A phenylalanine near the start of the target's chain lay against several hydrophobic side chains of the starting design, a 91-residue minibinder. The target was a PARP-type domain-containing protein, and the strand bearing this phenylalanine paired with the binder's second strand. Every structure and effect on binding described here came from computation, not experiment.

Target: MFISETKHTARKAHRCDYCRGTIPAGTSYLNISGKWQGDFYSARGHTDCRDLWLALYDEYADHGEGMAFDLPEVISDLVSPQEAQESLDAQRGYFPHAVNRLEWSLRRWLADDDAEGGAHV

Starting binder: GLIFLFFLGGDRSYLSEEEFLEFYRAIERGRAGPVFREFLELIAHNRSRDDDEDPEDVLEEILESSDEPEAERALRRQFDEAYRERLRRRQ

This is the structural model for those sequences.
Amino acid sequence: MFISETKHTARKAHRCDYCRGTIPAGTSYLNISGKWQGDFYSARGHTDCRDLWLALYDEYADHGEGMAFDLPEVISDLVSPQEAQESLDAQRGYFPHAVNRLEWSLRRWLADDDAEGGAHV
Amino acid sequence: GLIFLFFLGGDRSYLSEEEFLEFYRAIERGRAGPVFREFLELIAHNRSRDDDEDPEDVLEEILESSDEPEAERALRRQFDEAYRERLRRRQ
Repeated sequence: MFISETKHTARKAHRCDYCRGTIPAGTSYLNISGKWQGDFYSARGHTDCRDLWLALYDEYADHGEGMAFDLPEVISDLVSPQEAQESLDAQRGYFPHAVNRLEWSLRRWLADDDAEGGAHV
Repeated sequence: GLIFLFFLGGDRSYLSEEEFLEFYRAIERGRAGPVFREFLELIAHNRSRDDDEDPEDVLEEILESSDEPEAERALRRQFDEAYRERLRRRQ
């Protein structure tokens, strides 16, 4: 995995590729580019979502392959809703807005586990 | 973990250990130029994206505005320092 990042100011609204939330026009964000098997890929992200991604890297990264930017997909593919909520709760004090946006993007998946969880009978 | 490198006035790069070691071995074999080119291409793509500029035009501008041999040596020094830091953490 090989990534470069540069800070930009949004000229129009963008979608954050980390959390799937909105980057409003006129706000600062990160352009992020990577190379994988000779192909360029690129993403845009909130700065705090990038920091959350870095904080989660060692927990979720595949050895030698790295980690995808799309945190809802990474989390829902690798852990249970309960494990995800525990991980996000651990990060909330450091990245409250990124965690809030990520919880919103995962809301249906997290709610399905709560509805099916025996601990809430 | 990730290895962080800073290049060209603050563009931060992240490398997995596997990619870092692959590039480090290429530099040891005297192929620092190709590694430097990989970094520049990635930075140029990143900088061109919102302005609809051709990445090749951005790359040419970066090369024209920098002392390329000195920038390549600076990148090599960062690789050497990151490698020594990695060894120190594994003791």

Each trial made one substitution in the template, meaning the best binder so far, and was judged against it. Substitutions were carried forward only where stated.

Trial 1 made Y14I in the second strand, where Tyr14 paired its backbone with target Ile3, packed against Ile3, Glu5 and Leu54, and hydrogen-bonded to Glu5. With Y14I introduced, the prediction was looser binding. The variant could not be placed reliably, but isoleucine presumably lacked the reach and hydroxyl these contacts needed.

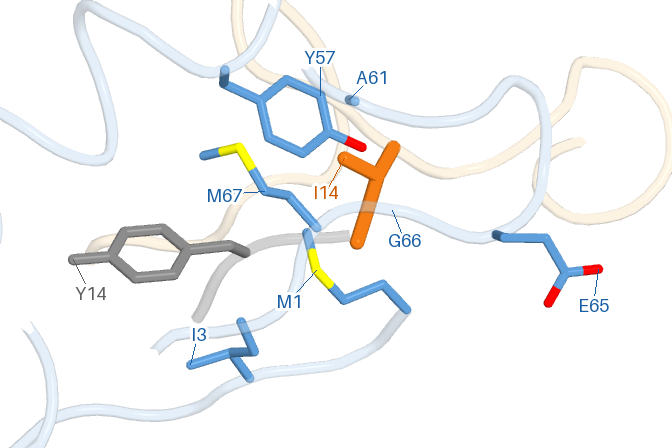
Y14I laid onto the template's pose near target Met1, Ile3 and Tyr57, with the old side chain gray, the new one orange and target residues blue. Dashes in these pictures mark polar contacts in a single prediction; the text goes by what most predictions agree on, which may be fewer bonds.

Trial 2, L2Y, replaced a first-strand leucine that rested against target Trp53 and Tyr57. The bottom line was poorer predicted binding. No dependable model of the complex emerged, though a larger ring may have been hard to fit beside these aromatics.

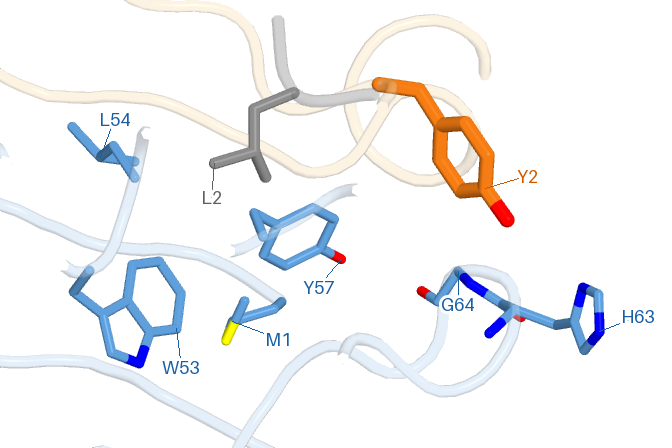
L2Y beside target Trp53, Leu54 and Tyr57.

In trial 3 the binder was altered by D50L, at a loop aspartate that formed a salt bridge with target Arg44 and hydrogen bonds with Tyr29 and, through its backbone, Arg11. Its modelled grip loosened. The new contacts were uncertain, but leucine can make neither side-chain interaction, a likely cost on this polar patch.

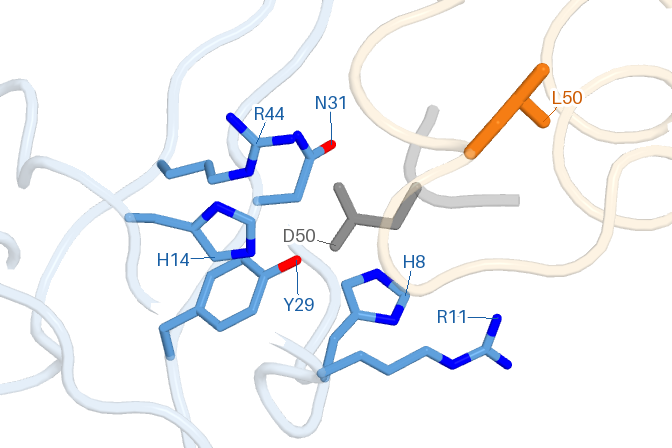
D50L with target Arg11, Tyr29 and Arg44.

Trial 4 tested L15K, at a second-strand leucine lying against target Phe2. The predicted interaction suffered. The variant's position was unresolved, but a charged amine was probably a poor exchange for hydrophobic cover on the ring.

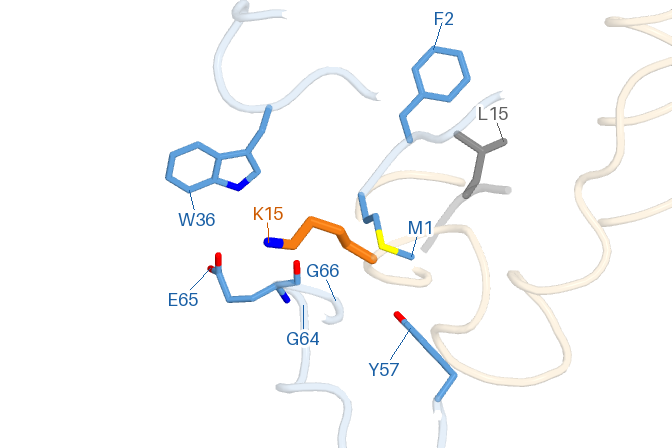
L15K laid onto the template's pose near target Met1, Phe2 and Trp36.

Trial 5, L2E, returned to the leucine against target Trp53 and Tyr57. With glutamate introduced, the prediction was tighter binding, and this variant became the template. Binder Glu2 only grazed target Asp58, while binder Ile3 gained packing against target Met1 and Tyr57. Binder Phe4 and Asn46 lost their packing on target Leu54 and Asn31, respectively. The benefit probably came from the strand resettling, since the glutamate itself touched so little.

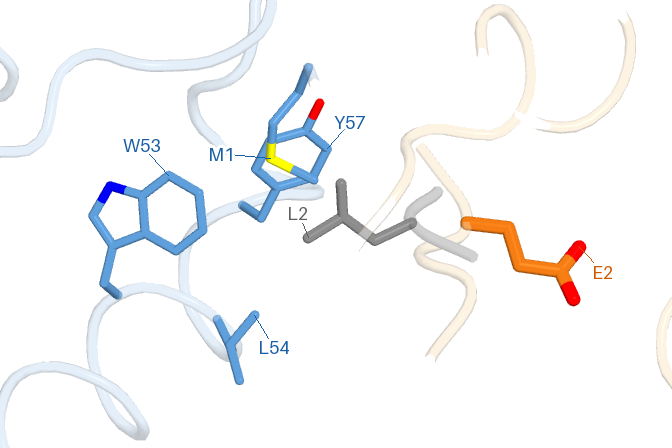
L2E near target Met1, Trp53 and Tyr57.

Trial 6 made D11N in the second strand, where the aspartate hydrogen-bonded to target Thr6. The upshot was greatly improved predicted binding, and D11N joined L2E in the template. Asn11 hydrogen-bonded to target Ser4 and lay against Thr6, and binder Ser13 also settled against that serine. Binder Arg12 lost its salt bridge to target Glu5, and binder Asn46 its contacts with target Ile32. Removing a negative charge near target Glu5 while adding a hydrogen-bond donor may explain the gain.

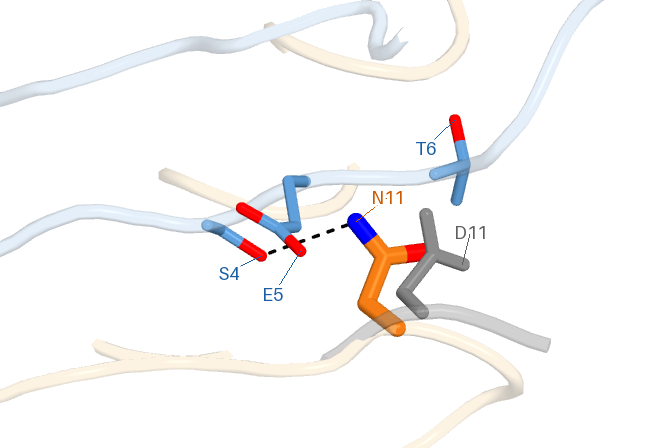
D11N alongside target Ser4, Glu5 and Thr6.

Trial 7 altered the binder by E19V, at a first-helix glutamate that only brushed target Met1. Its predicted hold weakened. Val19 packed against that methionine, but binder Ser16 lost its hydrogen bond to the backbone of target Gly64, and binder Ile3 left target Trp53. These losses may have outweighed the local gain.

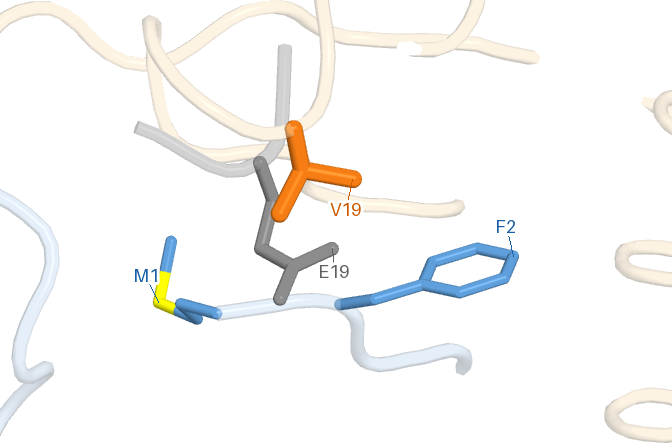
E19V near target Met1 and Phe2.

Trial 8, R49K, changed a loop arginine that hydrogen-bonded to target Asn31, Ser42 and the backbones of Ile32 and Ala43, close to the like charge of Arg44. The computed interaction suffered. Lys49 kept most of these bonds and the packing on target Ser42, but lost the hydrogen bond to it. A single amine probably could not serve as many partners as the branched guanidinium group.

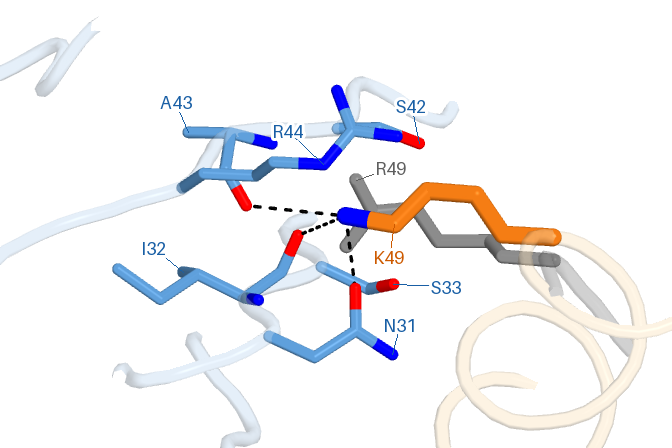
R49K among target Asn31, Ser42, Ala43 and Arg44.

Trial 9 made L42F in the second helix, where the leucine nestled among target Phe2, Ile3, Ser4, Ser33, Gly34 and Phe40. Once phenylalanine was introduced, predicted binding was far looser. No trustworthy arrangement of the chains was found, and the ring may have been too bulky for this hollow.

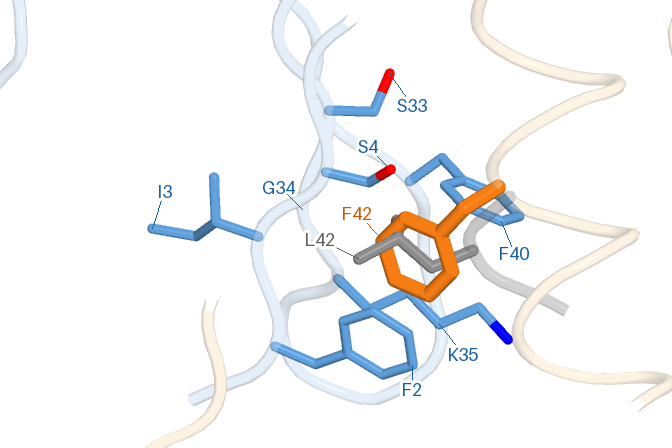
L42F among target Phe2, Ser4, Ser33 and Phe40.

Trial 10, R49Y, revisited the arginine bonded to target Asn31, Ile32, Ser42 and Ala43. The net result was poorer predicted binding. Tyr49 lay along target Ser42, Ala43 and Arg44 and hydrogen-bonded to the last, but the original hydrogen bonds were gone. Binder Ile3 also left target Trp53. As with lysine, the replacement apparently could not reproduce arginine's network.

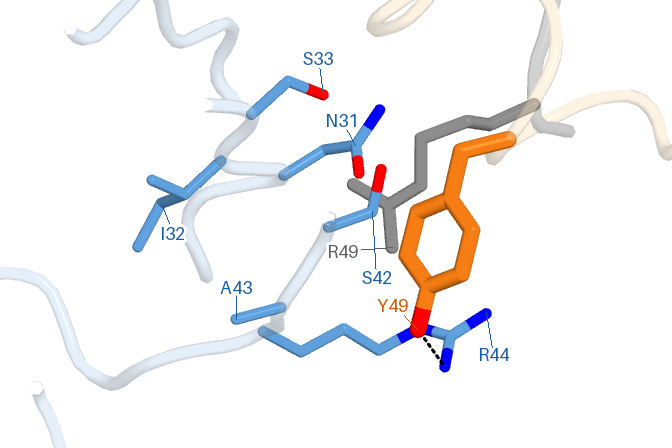
R49Y with target Asn31, Ser42, Ala43 and Arg44.

In trial 11 the binder was altered by G1A, at a terminal glycine in faint contact with target Tyr57 and Asp58. Its modelled grip loosened sharply. Ala1 merely skimmed the same residues and target His63, which did little to explain so large an effect. The cost may have been indirect, since binder Ile3 left target Trp53 and binder Tyr14 lost a hydrogen bond to target Arg50.

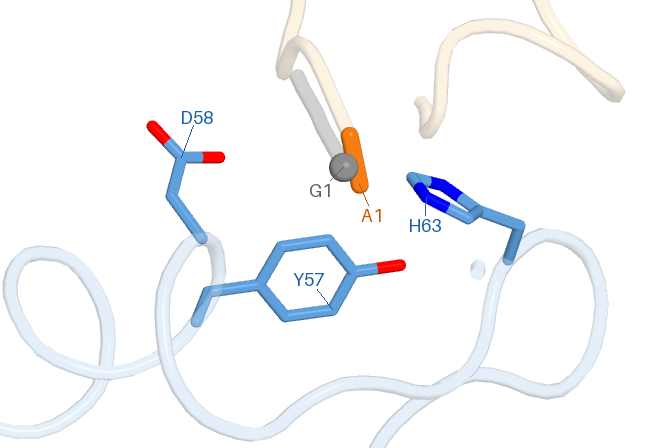
G1A near target Tyr57, Asp58 and His63.

Trial 12 tested L42P, at the leucine seated between target Phe2 and Phe40. The predicted interaction suffered badly, and the binding geometry was uncertain. Proline probably disturbed the helix and, like phenylalanine, failed to match a hollow that suited leucine.

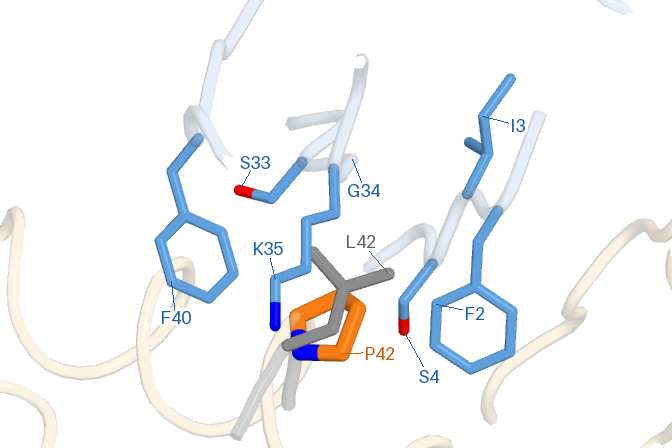
L42P among target Phe2, Gly34 and Phe40.

Trial 13 made N46S in the second helix, where the asparagine hydrogen-bonded to target Thr6, Asn31 and Ser33. Introducing serine gave tighter predicted binding, and the template now carried L2E, D11N and N46S. Ser46 kept the bond to target Thr6, touched Glu5, and used its backbone to bond with His8, Asn31 and Ser33. Binder Asn11 switched its hydrogen bonding from target Ser4 to Thr6 and the Glu5 backbone. The smaller side chain may have let the helix sit closer to the target's strands.

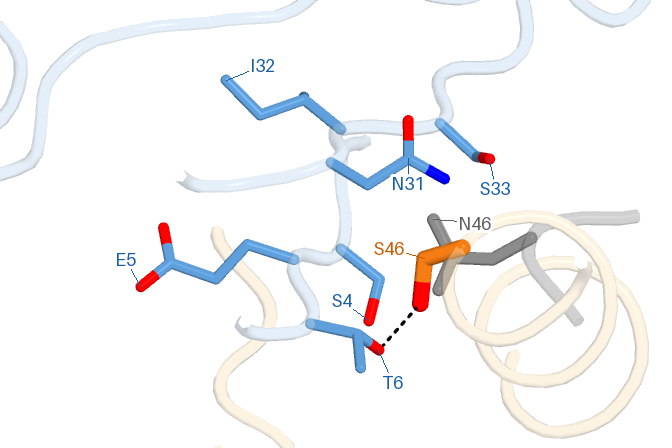
N46S beside target Glu5, Thr6, Asn31 and Ser33.

Trial 14, I43Y, replaced a second-helix isoleucine that scarcely reached target Ser4 and Thr6. The bottom line was much poorer predicted binding. Without a reliable model the cause stayed open, though there may have been no room for a ring.

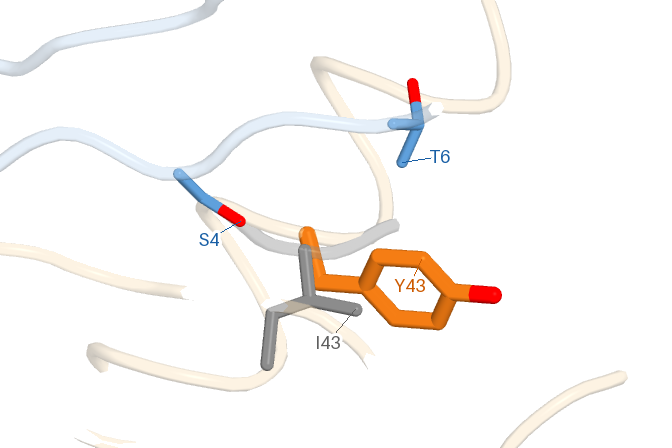
I43Y near target Ser4 and Thr6.

Trial 15 altered the binder by Y14W, at the tyrosine that packed against target Ile3, Glu5 and Leu54 and now hydrogen-bonded to both Glu5 and Arg50. Its predicted grip became far weaker. Trp14 preserved the strand pairing and packing but made neither side-chain hydrogen bond, and binder Ile3 came away from target Trp53 and Leu54. Together with Y14I, this suggested that both tyrosine's size and its hydroxyl mattered.

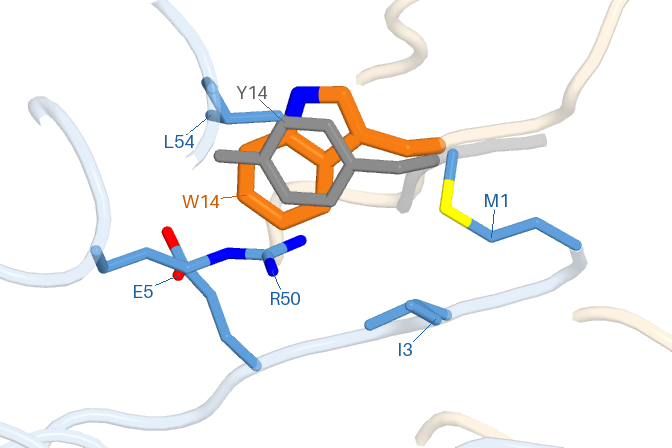
Y14W with target Ile3, Glu5, Arg50 and Leu54.

Trial 16 tested S48N, at a loop serine in marginal contact with target His8 and Asn31. The modelled interaction suffered. The backbone of Asn48 bonded to target Asn31, and binder Asp50 gained a salt bridge to target Arg11, but binder His45 and Arg47 lost backbone bonds to target Ser33 and His8, respectively. This mixed exchange did not clearly explain the decline.

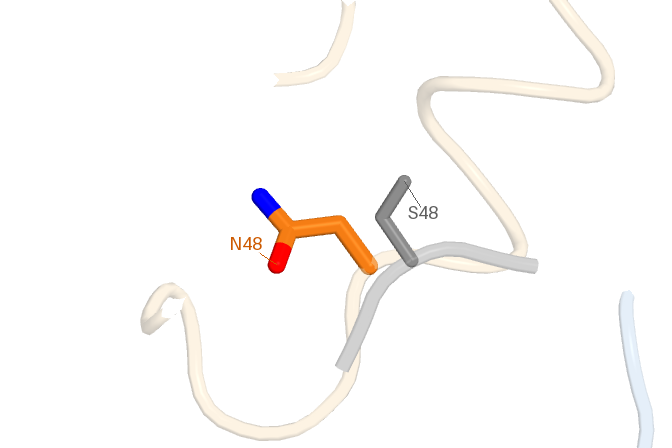
S48N, with no target residue close enough to be drawn.

Trial 17, S46L, changed the serine that bonded to target Thr6 and, through its backbone, to His8, Asn31 and Ser33. With leucine introduced, the prediction was much looser binding. The complex could not be modelled with confidence, but the order of serine, asparagine and leucine suggested a tight, polar space.

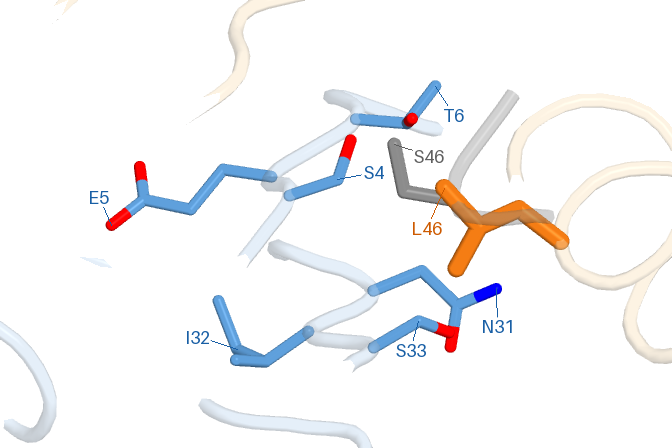
S46L beside target Thr6, Asn31 and Ser33.

Trial 18 repeated E19V on the newer template, where the glutamate packed against target Met1. The upshot was far poorer predicted binding. Val19 touched target Phe2 instead, and binder Arg47 lost its backbone bond to target His8. The bond from binder Ser16 to target Gly64 disappeared in both valine trials, making it a plausible shared cause.

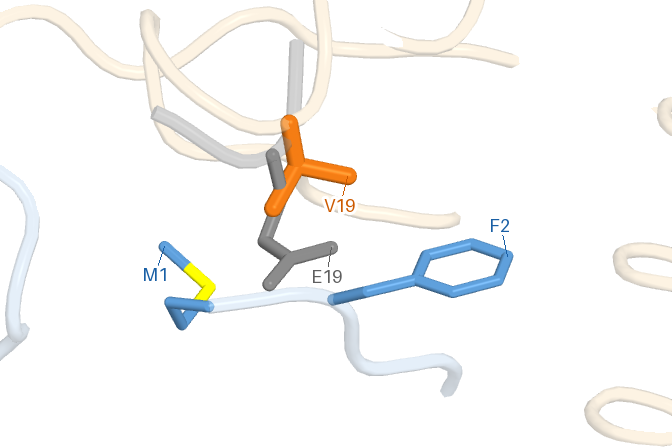
E19V with target Met1 and Phe2.

In trial 19 the binder was altered by H45Y, at a second-helix histidine that leaned on target Phe40 and made a backbone hydrogen bond to Ser33. Its computed hold slackened greatly. Tyr45 packed against target Ser33, Phe40 and Tyr41 but lost that bond, and binder Ile3 withdrew from target Trp53 and Leu54. The larger ring may have shifted the whole binder.

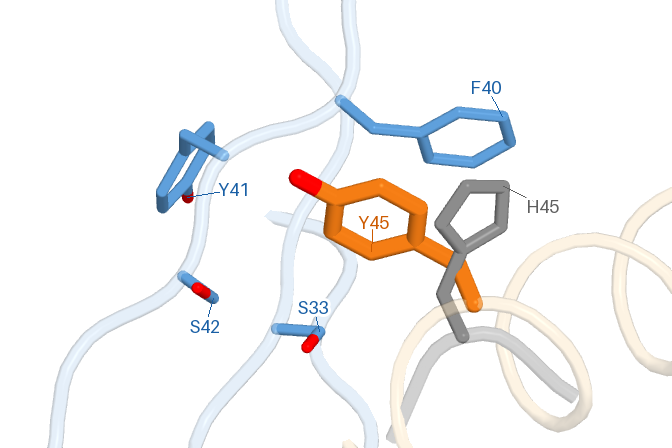
H45Y beside target Ser33, Phe40 and Tyr41.

The best design overall came from trial 13. It carried L2E, D11N and N46S and was predicted to bind far better than the starting binder.

Final binder: GEIFLFFLGGNRSYLSEEEFLEFYRAIERGRAGPVFREFLELIAHSRSRDDDEDPEDVLEEILESSDEPEAERALRRQFDEAYRERLRRRQ

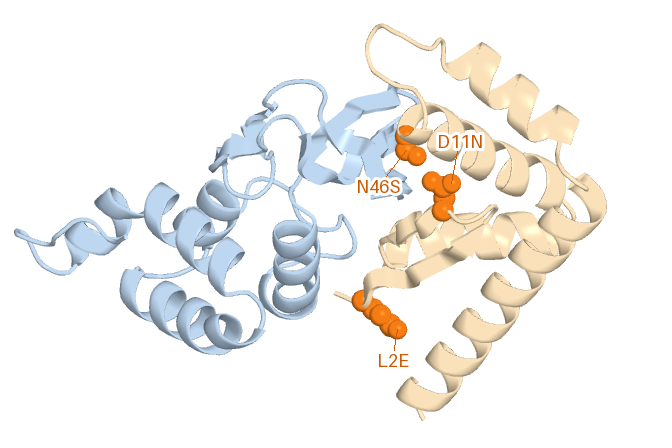
The final complex, with the target pale blue, the binder pale orange and the side chains that differ from the start as orange spheres.

The predictions favored a binder that paired its second strand with the start of the target's chain and surrounded target Phe2 with hydrophobic side chains, here binder Leu15, Phe23, Phe39 and Leu42. Leucine suited the hollow at binder position 42, and tyrosine at 14 combined packing with hydrogen bonds. A neutral amide was preferred at 11, a small polar residue at 46, and glutamate at 2, beside binder Ile3 and its packing on target Trp53, Leu54 and Tyr57. Acidic binder residues met the target's basic ones: Glu38 and Glu41 at target Lys35, Asp50 at target Arg44, and Asp52 at target Arg11.

The predictions also favored keeping binder Glu19 and Arg49, although the arginine was tested only before its contacts moved to target Thr9 and Arg11. They disfavored added bulk at binder positions 1, 14, 42, 43, 45, 46 and 48, tyrosine at 2, lysine at 15, proline at 42, and hydrophobic replacements for hydrogen-bonding side chains.